# Nanobody variants against an IS200-like transposase

The target is a transposase IS200-like domain-containing protein from the DPANN group.

Target sequence: METKYKHYRNSVGNGLRNVQITTKCRYRMMRKERIATYCKVSIEEACKKHKIEIVILKVLPEHSHLMVDIPRTMSDSKLMQILKGLSAFILFRLCPNLRKRYPKGHFWSDGYFCEGVGVNDFEKVYNYIEKQEEHHGLA

Starting nanobody, numbered sequentially: EVQLVESGGGLVQPGGSLTLSCAASGFIFSINLMAWYRQAPGKKRELVAFIRADGRANYMDSVKGRFTISRDNAKNSVYLQMNSLRAEDTAVYYCAAFSWRGGRRSWGQGTLVTVSS

The two are predicted to dock like this:
Amino acid sequence: METKYKHYRNSVGNGLRNVQITTKCRYRMMRKERIATYCKVSIEEACKKHKIEIVILKVLPEHSHLMVDIPRTMSDSKLMQILKGLSAFILFRLCPNLRKRYPKGHFWSDGYFCEGVGVNDFEKVYNYIEKQEEHHGLA
Amino acid sequence: EVQLVESGGGLVQPGGSLTLSCAASGFIFSINLMAWYRQAPGKKRELVAFIRADGRANYMDSVKGRFTISRDNAKNSVYLQMNSLRAEDTAVYYCAAFSWRGGRRSWGQGTLVTVSS
């Protein structure tokens, strides 16, 4: 009840969403710069296809953290379907060898974080995401 | 290169009005979220208002009802109409463009607004 109520209130309040999606089993697949780049492009293309405006996007070794602005008619559940489902589909087209490790096409974990961002919290949330370090590649 | 050029700042009495302008270039303006920030002496830069690509605007509580942000996608420009100005509105006002590519905001050089009795 409480979680369901929060989701509906947040989705009606404005279009800004603070989102985290995590790789299946928290595998650090995006530790490698090449994979991280493909993930970034895949998320970008998925968002572009559905007019989701990306305010900031960080790709970390085991998760992606972003703030987006969704169209007036888009639900949080549709947003997550696009961010997880469509981005994974695009990713497997860009990097087909990943499909061998994910035969069911589930690059992202089932769980996710998605909350509305109030105007008064915009700067705090943006700065939190901006400060996260993208540690890609092997040193 | 993203370039943002603010103008319209100046000295104004309390209760007065000013319109700030920001001319943008070097990116696809019509699809970017744009904002106004301000920085008073000795304070951190703070968000004032932002406007989405589709024209929906949001305001911080301190300026709601007094300030109006707008955009003209044909002129690649964003505006801040400031009415009922108060001494605490004194600050350097900055235009910002949000570009997810590179993970950074782009900033103008700022325009000074002084509200003094």
């Amino acid at each position: 009840m409480e979680t369901k109520y929060k989701h509906y209130r947040n989705s009606v309040g404005n279009g800004l969403r603070n989102v985290q999606i995590t790789t299946k089993c928290r595998y650090r697949m995006m530790r490698k710069e090449r994979i991280a780049t493909y993930c970034k492009v895949s998320i970008e293309e998925a968002c572009k296809k559905h007019k989701i405006e990306i305010v900031i996007l960080k790709v970390l070794p085991e998760h992606s953290h972003l703030m987006v602005d969704i169209p007036r008619t888009m639900s949080d559940s549709k947003l997550m379907q696009i961010l997880k489902g469509l981005s994974a589909f695009i990713l497997f087209r860009l990097c087909p060898n990943l499909r061998k490790r994910y035969p069911k096409g589930h690059f992202w974990s089932d769980g996710y974080f998605c909350e509305g961002v109030g105007v008064n919290d915009f700067e705090k949330v943006y700065n939190y995401i901006e400060k996260q370090e993208e540690h890609h590649g092997l040193a | 290169e993203v370039q943002l050029v603010e103008s319209g700042g100046g000295l104004v009495q309390p209760g007065g009005s000013l319109t700030l302008s920001c001319a943008a270039s070097g990116f696809i303006f019509s699809i970017n979220l744009m904002a106004w920030y301000r920085q008073a002496p000795g304070k951190k830069r703070e968000l004032v208002a932002f406007i989405r690509a589709d024209g929906r605007a949001n305001y911080m509580d301190s300026v709601k009802g007094r300030f109006t942000i707008s955009r003209d996608n044909a002129k690649n420009s964003v505006y801040l109409q400031m009415n009922s100005l108060r001494a605490e509105d004194t600050a350097v006002y900055y235009c910002a463009a949000f570009s997810w590519r590179g993970g950074r905001r782009s900033w103008g050089q700022g325009t000074l607004v002084t509200v003094s009795s």

Nothing here is measured in a laboratory: structures and binding effects alike are computational predictions.

## 1. Phe98Tyr + Trp100Ile

We begin in the binder's CDR3 with Phe98Tyr + Trp100Ile, and predicted binding is essentially unchanged. Tyrosine rests against target Val55, Phe122 and Tyr126, just as phenylalanine does. Isoleucine only grazes target Glu44 and Ile54, where tryptophan makes firm contact, so that large ring may be dispensable. We keep the starting design.

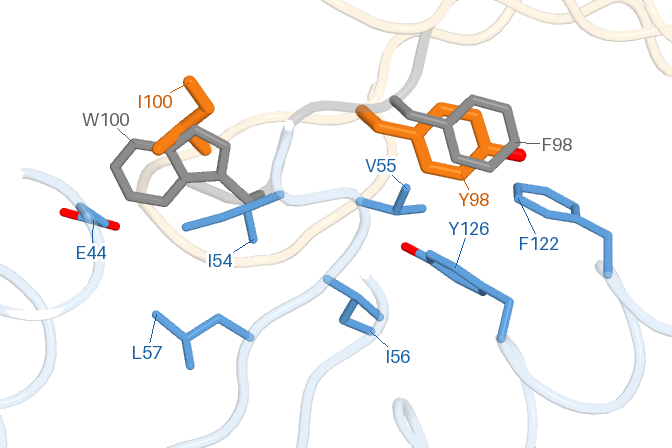
Phe98Tyr + Trp100Ile, with old side chains gray, new ones orange, and target residues including Glu44, Ile54, Phe122 and Tyr126 blue. In every panel, a dashed line is a polar contact in that particular model; the description keeps to bonds found in a majority of the models.

## 2. Asn58Leu + Trp100Ile

The next mutant, Asn58Leu + Trp100Ile, is predicted to be harmless but no better. In CDR2, leucine keeps asparagine's contact with target Val119 and also reaches Asn14 and Leu16, while binder Ile100 finds no lasting partner. Gains and losses may cancel, and we retain neither mutation.

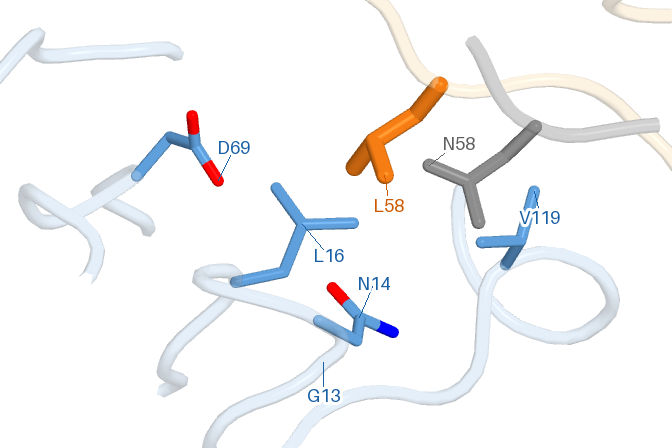
Asn58Leu beside target Asn14, Leu16 and Val119.

## 3. Trp100Arg + Arg101His

With Trp100Arg + Arg101His, we again come out level by the score. Binder position 100 trades its packing for a backbone hydrogen bond with target Leu57, on a strand. Histidine replaces the salt bridge to target Glu44 with a hydrogen bond and packing. The start remains the best design so far.

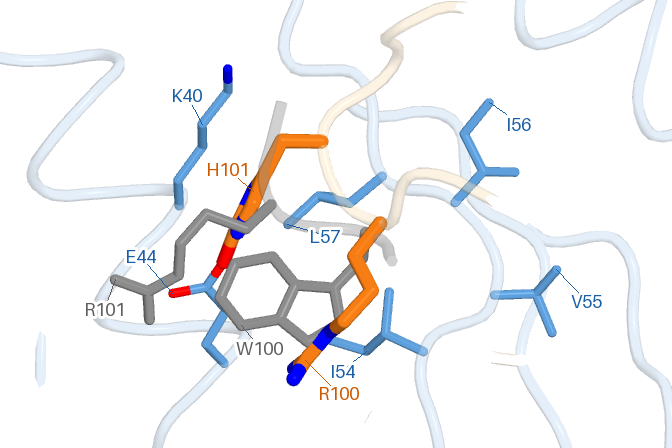
Trp100Arg + Arg101His with target Glu44, Ile54 and Leu57.

## 4. Leu33Ala

Now take Leu33Ala, in CDR1: predicted binding is far weaker. Leucine hydrogen-bonds to target Glu53 through its backbone, whereas the mutant cannot be placed reliably on the target. Alanine has the same backbone, so that contact doesn't explain the drop. We set this mutant aside.

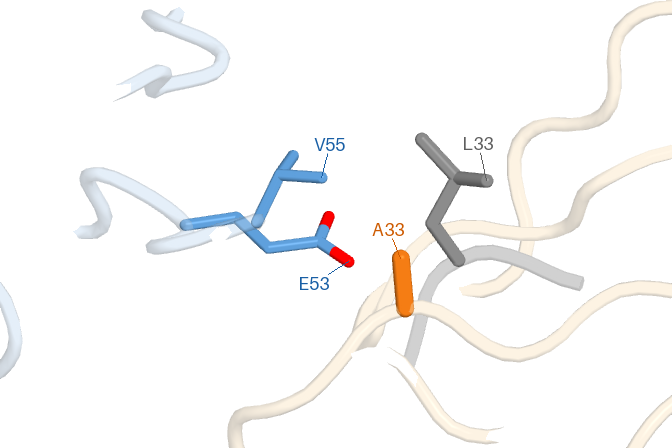
Leu33Ala with target Glu53 and Val55.

## 5. Phe98Leu

Back in CDR3, Phe98Leu is expected to hurt. Phenylalanine spans target Val55, Phe122 and Tyr126; leucine reaches only Phe122. Binder Arg56 and Arg105 also lose hydrogen bonds, to target Ile70 and Tyr126 respectively. In this setting the smaller side chain seems to cover the hydrophobic patch less well, and we stay with the start.

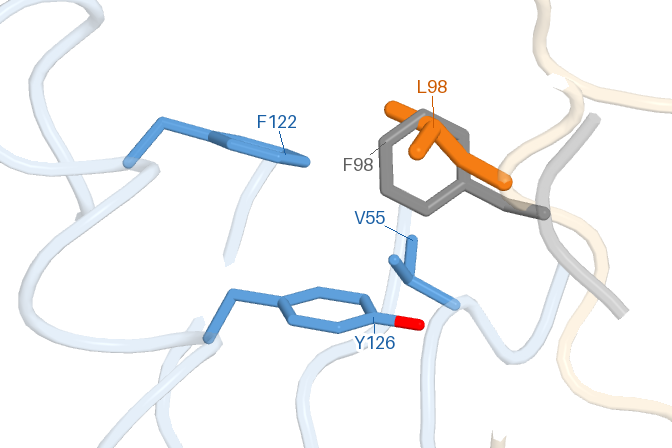
Phe98Leu among target Val55, Phe122 and Tyr126.

## 6. Asp54Asn + Phe98Leu

What about Asp54Asn + Phe98Leu? This pair is expected to enhance affinity, and it becomes the best design so far. Since Phe98Leu alone is inferior by the score, we can credit the difference to Asp54Asn, in CDR2.

Aspartate there has no stable contact, while asparagine sits at the fringe of target Glu53 and Asp69. Removing a negative charge near two carboxylates plausibly relieves repulsion. Binder Leu98 now meets target Phe122 and Tyr126, and binder Leu33 settles against target Val55 and Phe122.

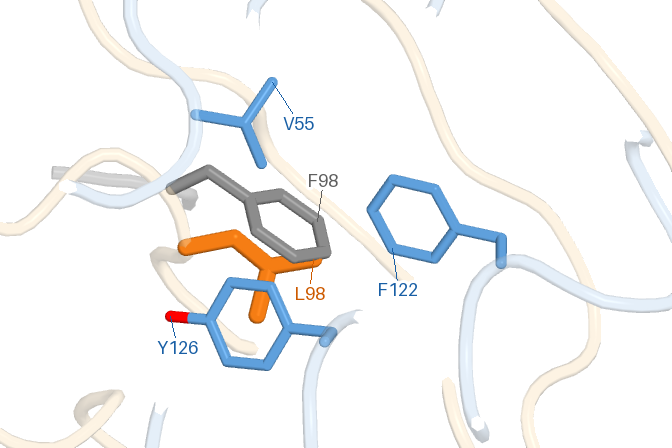
The Phe98Leu mutation of this pair, with target Val55, Phe122 and Tyr126.

## 7. Leu33Asn + Phe50Lys

Leu33Asn + Phe50Lys is predicted to be very harmful, and we discard it. Beforehand, binder Leu33 lies against target Val55 and Phe122, and Phe50, in CDR2, against target Leu16, Val119 and Phe122. Afterwards, no dependable binding arrangement emerges. An amide and a charge probably suit this greasy surface poorly, though we can't divide the blame.

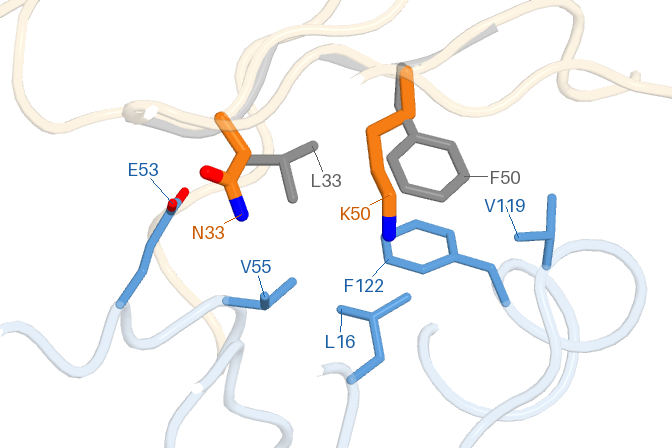
Leu33Asn + Phe50Lys laid onto the earlier design's pose, with target Leu16, Val55, Val119 and Phe122.

## 8. Leu33Gln + Arg104Asn

For Leu33Gln + Arg104Asn, predicted binding is weaker. Glutamine keeps the contact with target Val55 but loses Phe122, while binder position 104 only brushes target Glu130 either way. A polar group beside hydrophobic residues may be the cost, although losing a positive charge could also matter. Neither mutation goes forward.

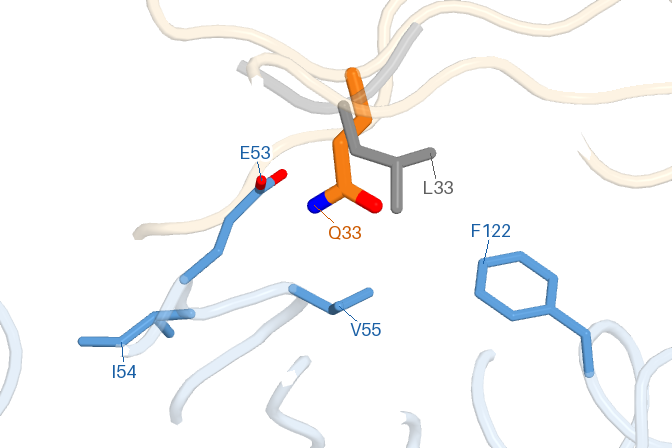
Leu33Gln near target Glu53, Val55 and Phe122.

## 9. Trp100Ala + Gly102Glu

Next comes Trp100Ala + Gly102Glu, which is superior by the score, so we adopt both mutations. By this stage, tryptophan only skims target Val55 and Ile56. Alanine nestles against target Ile54 and takes over the backbone hydrogen bond to Leu57 from binder position 102.

The new glutamate has no persistent partner, and the bond to target Lys58 passes to binder Gly103. This suggests that CDR3 sits better along the target strand, though neither mutation is tested alone.

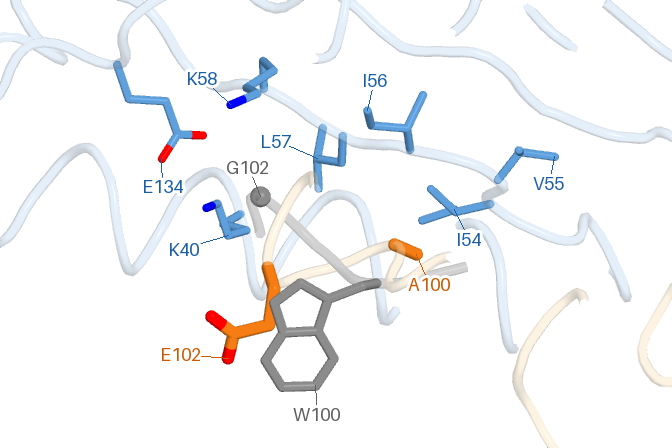
Trp100Ala + Gly102Glu alongside target Ile54, Leu57 and Lys58.

## 10. Leu33Ala

We return to Leu33Ala, and here it is expected to help, so it joins the best design so far. Alanine gives up leucine's packing against target Val55 and Phe122, leaving only glancing contact with Glu53 and Val55. Meanwhile, binder Ala53 gains packing against target Glu53, and binder Asn54 hydrogen-bonds to target Glu53 and Asp69.

Perhaps the smaller residue lets CDR2 approach this acidic patch, which would have been unfavorable with binder Asp54 in mutant 4. Notice that the same mutation has opposite predicted effects in two backgrounds.

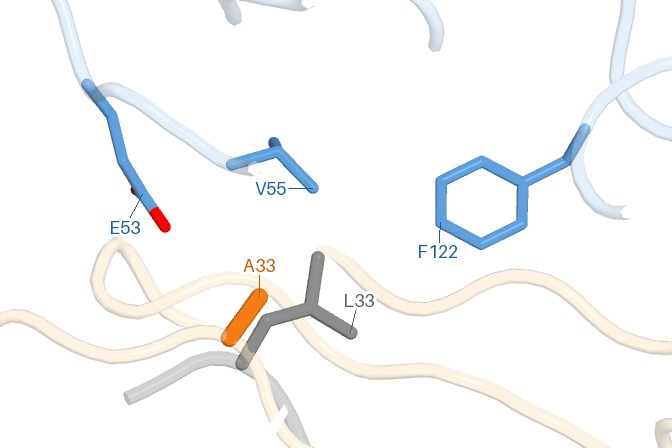
Leu33Ala beside target Glu53, Val55 and Phe122.

## 11. Ser99Tyr + Arg105Val

Ser99Tyr + Arg105Val, in CDR3, is expected to reduce affinity sharply. Arginine forms salt bridges with target Glu123 and Glu130, leans on Tyr126 and hydrogen-bonds to Asn127, while serine makes only faint contacts. The mutant has no trustworthy placement, and we drop it. Valine cannot supply those salt bridges, and tyrosine may also crowd the interface.

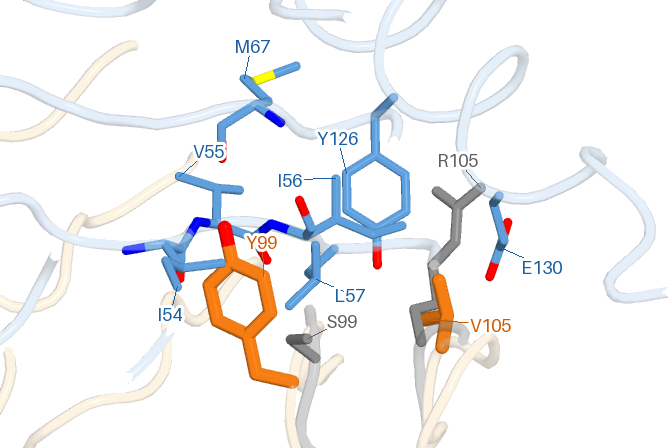
Ser99Tyr + Arg105Val laid onto the earlier design's pose, with target Val55, Ile56, Tyr126 and Glu130.

## 12. Phe50Tyr + Arg105Ser

Phe50Tyr + Arg105Ser is far inferior by the score, and we pass it over. Serine holds none of arginine's contacts, tyrosine keeps target Phe122 but loses Leu16, and the binder shifts position. Together with the previous mutant, this points to binder Arg105 as an anchor, although both carry a second mutation.

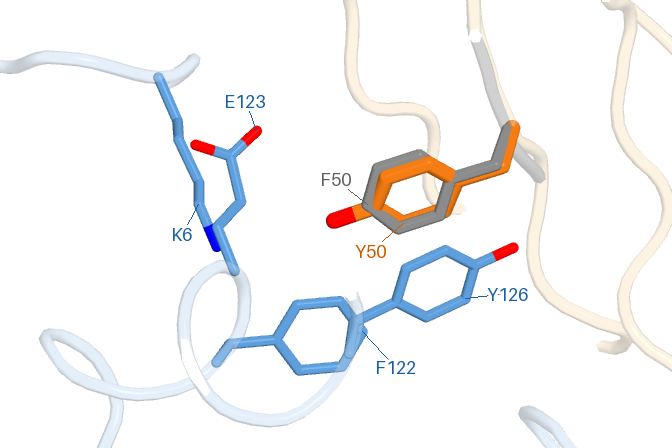
Phe50Tyr, with the old binder laid onto the new pose, near target Phe122, Glu123 and Tyr126.

## 13. Ala53Tyr

In CDR2, Ala53Tyr is predicted to be harmful. Both residues lie against target Glu53 and hydrogen-bond to it through their backbone, so the contacts offer no explanation. Alanine stays.

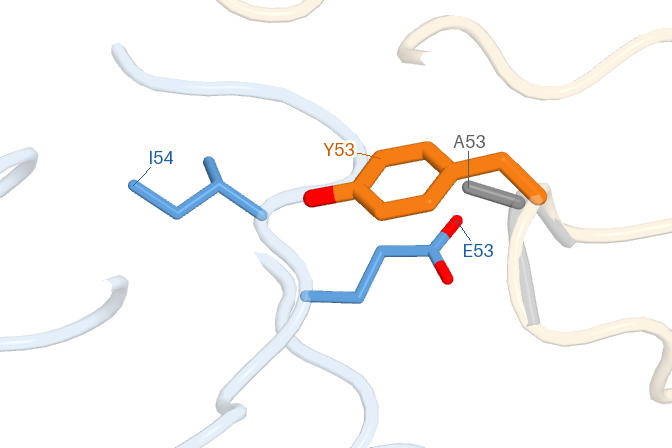
Ala53Tyr next to target Glu53 and Ile54.

## 14. Arg56Asn + Ser99Ile

With Arg56Asn + Ser99Ile, predicted binding is stronger, and we carry both forward. Binder position 56 swaps a marginal contact with target Asn14 for one with Asp69. Serine skirts target Val55, Ile56 and Tyr126; isoleucine skirts only Tyr126.

Elsewhere, binder Arg104 gains a backbone hydrogen bond to target Tyr126, while binder Asn54 loses its bond to target Asp69. These small exchanges don't clearly account for the gain.

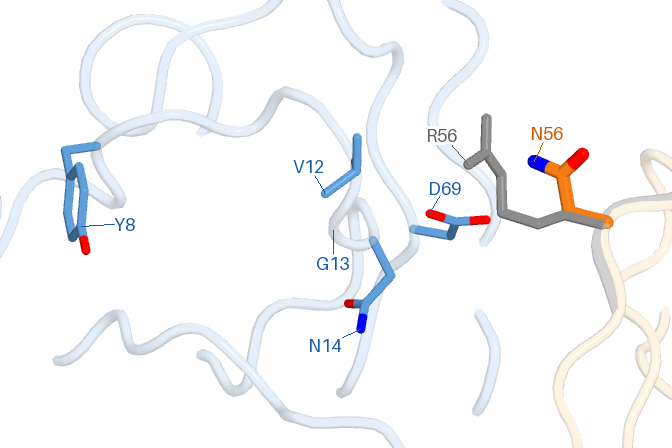
Arg56Asn with target Asn14 and Asp69.

## 15. Arg105Lys

Arg105Lys is expected to leave affinity about the same. Lysine preserves contacts with target Tyr126, Asn127 and Glu130, but target Glu123 loses both its salt bridge and its hydrogen bond from binder Tyr37. A long, positive side chain appears to do most of the job. We keep arginine.

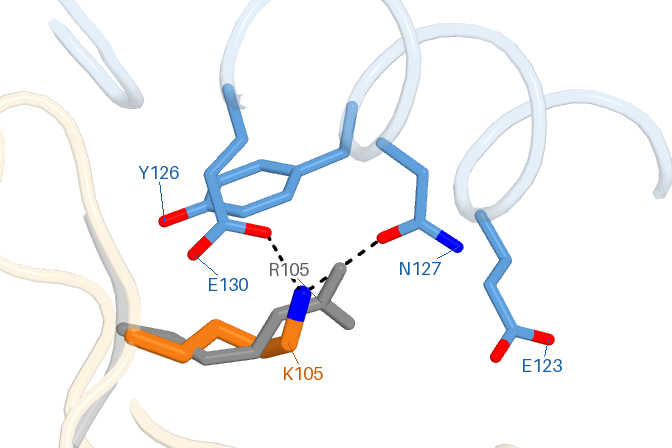
Arg105Lys facing target Glu123, Tyr126, Asn127 and Glu130.

## What this target wants

The best design overall is mutant 14, with far stronger predicted binding than the start and a confidently modelled interface. It carries Leu33Ala + Asp54Asn + Arg56Asn + Phe98Leu + Ser99Ile + Trp100Ala + Gly102Glu.

Final sequence: EVQLVESGGGLVQPGGSLTLSCAASGFIFSINAMAWYRQAPGKKRELVAFIRANGNANYMDSVKGRFTISRDNAKNSVYLQMNSLRAEDTAVYYCAALIAREGRRSWGQGTLVTVSS

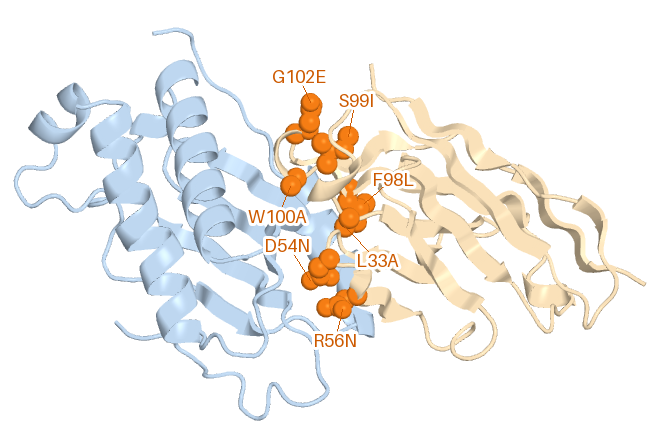
The final complex, with the target pale blue, the binder pale orange and side chains that differ from the start as orange spheres.

So, the predictions favor a hydrophobic center: binder Leu47, Phe50, Met60 and Leu98 together cover target Leu16, Val119, Phe122 and Tyr126. Around it, they favor positive side chains facing the target's acids, with binder Arg52 at Asp69, Arg101 at Glu44, and arginine or lysine at position 105 reaching Glu130. They also favor neutral Asn54 and small Ala53 in the binder beside target Glu53. Along the target strand, CDR3 relies largely on backbone hydrogen bonds, and alanine suffices at position 100.

On the binder, they argue against a negative charge at 54, tyrosine at 53 and, on the evidence of paired mutations, polar replacements at 33 or 50 and short, uncharged ones at 105. Ala33 and Leu98 are favored only alongside other mutations, so judge each in the background where you plan to use it.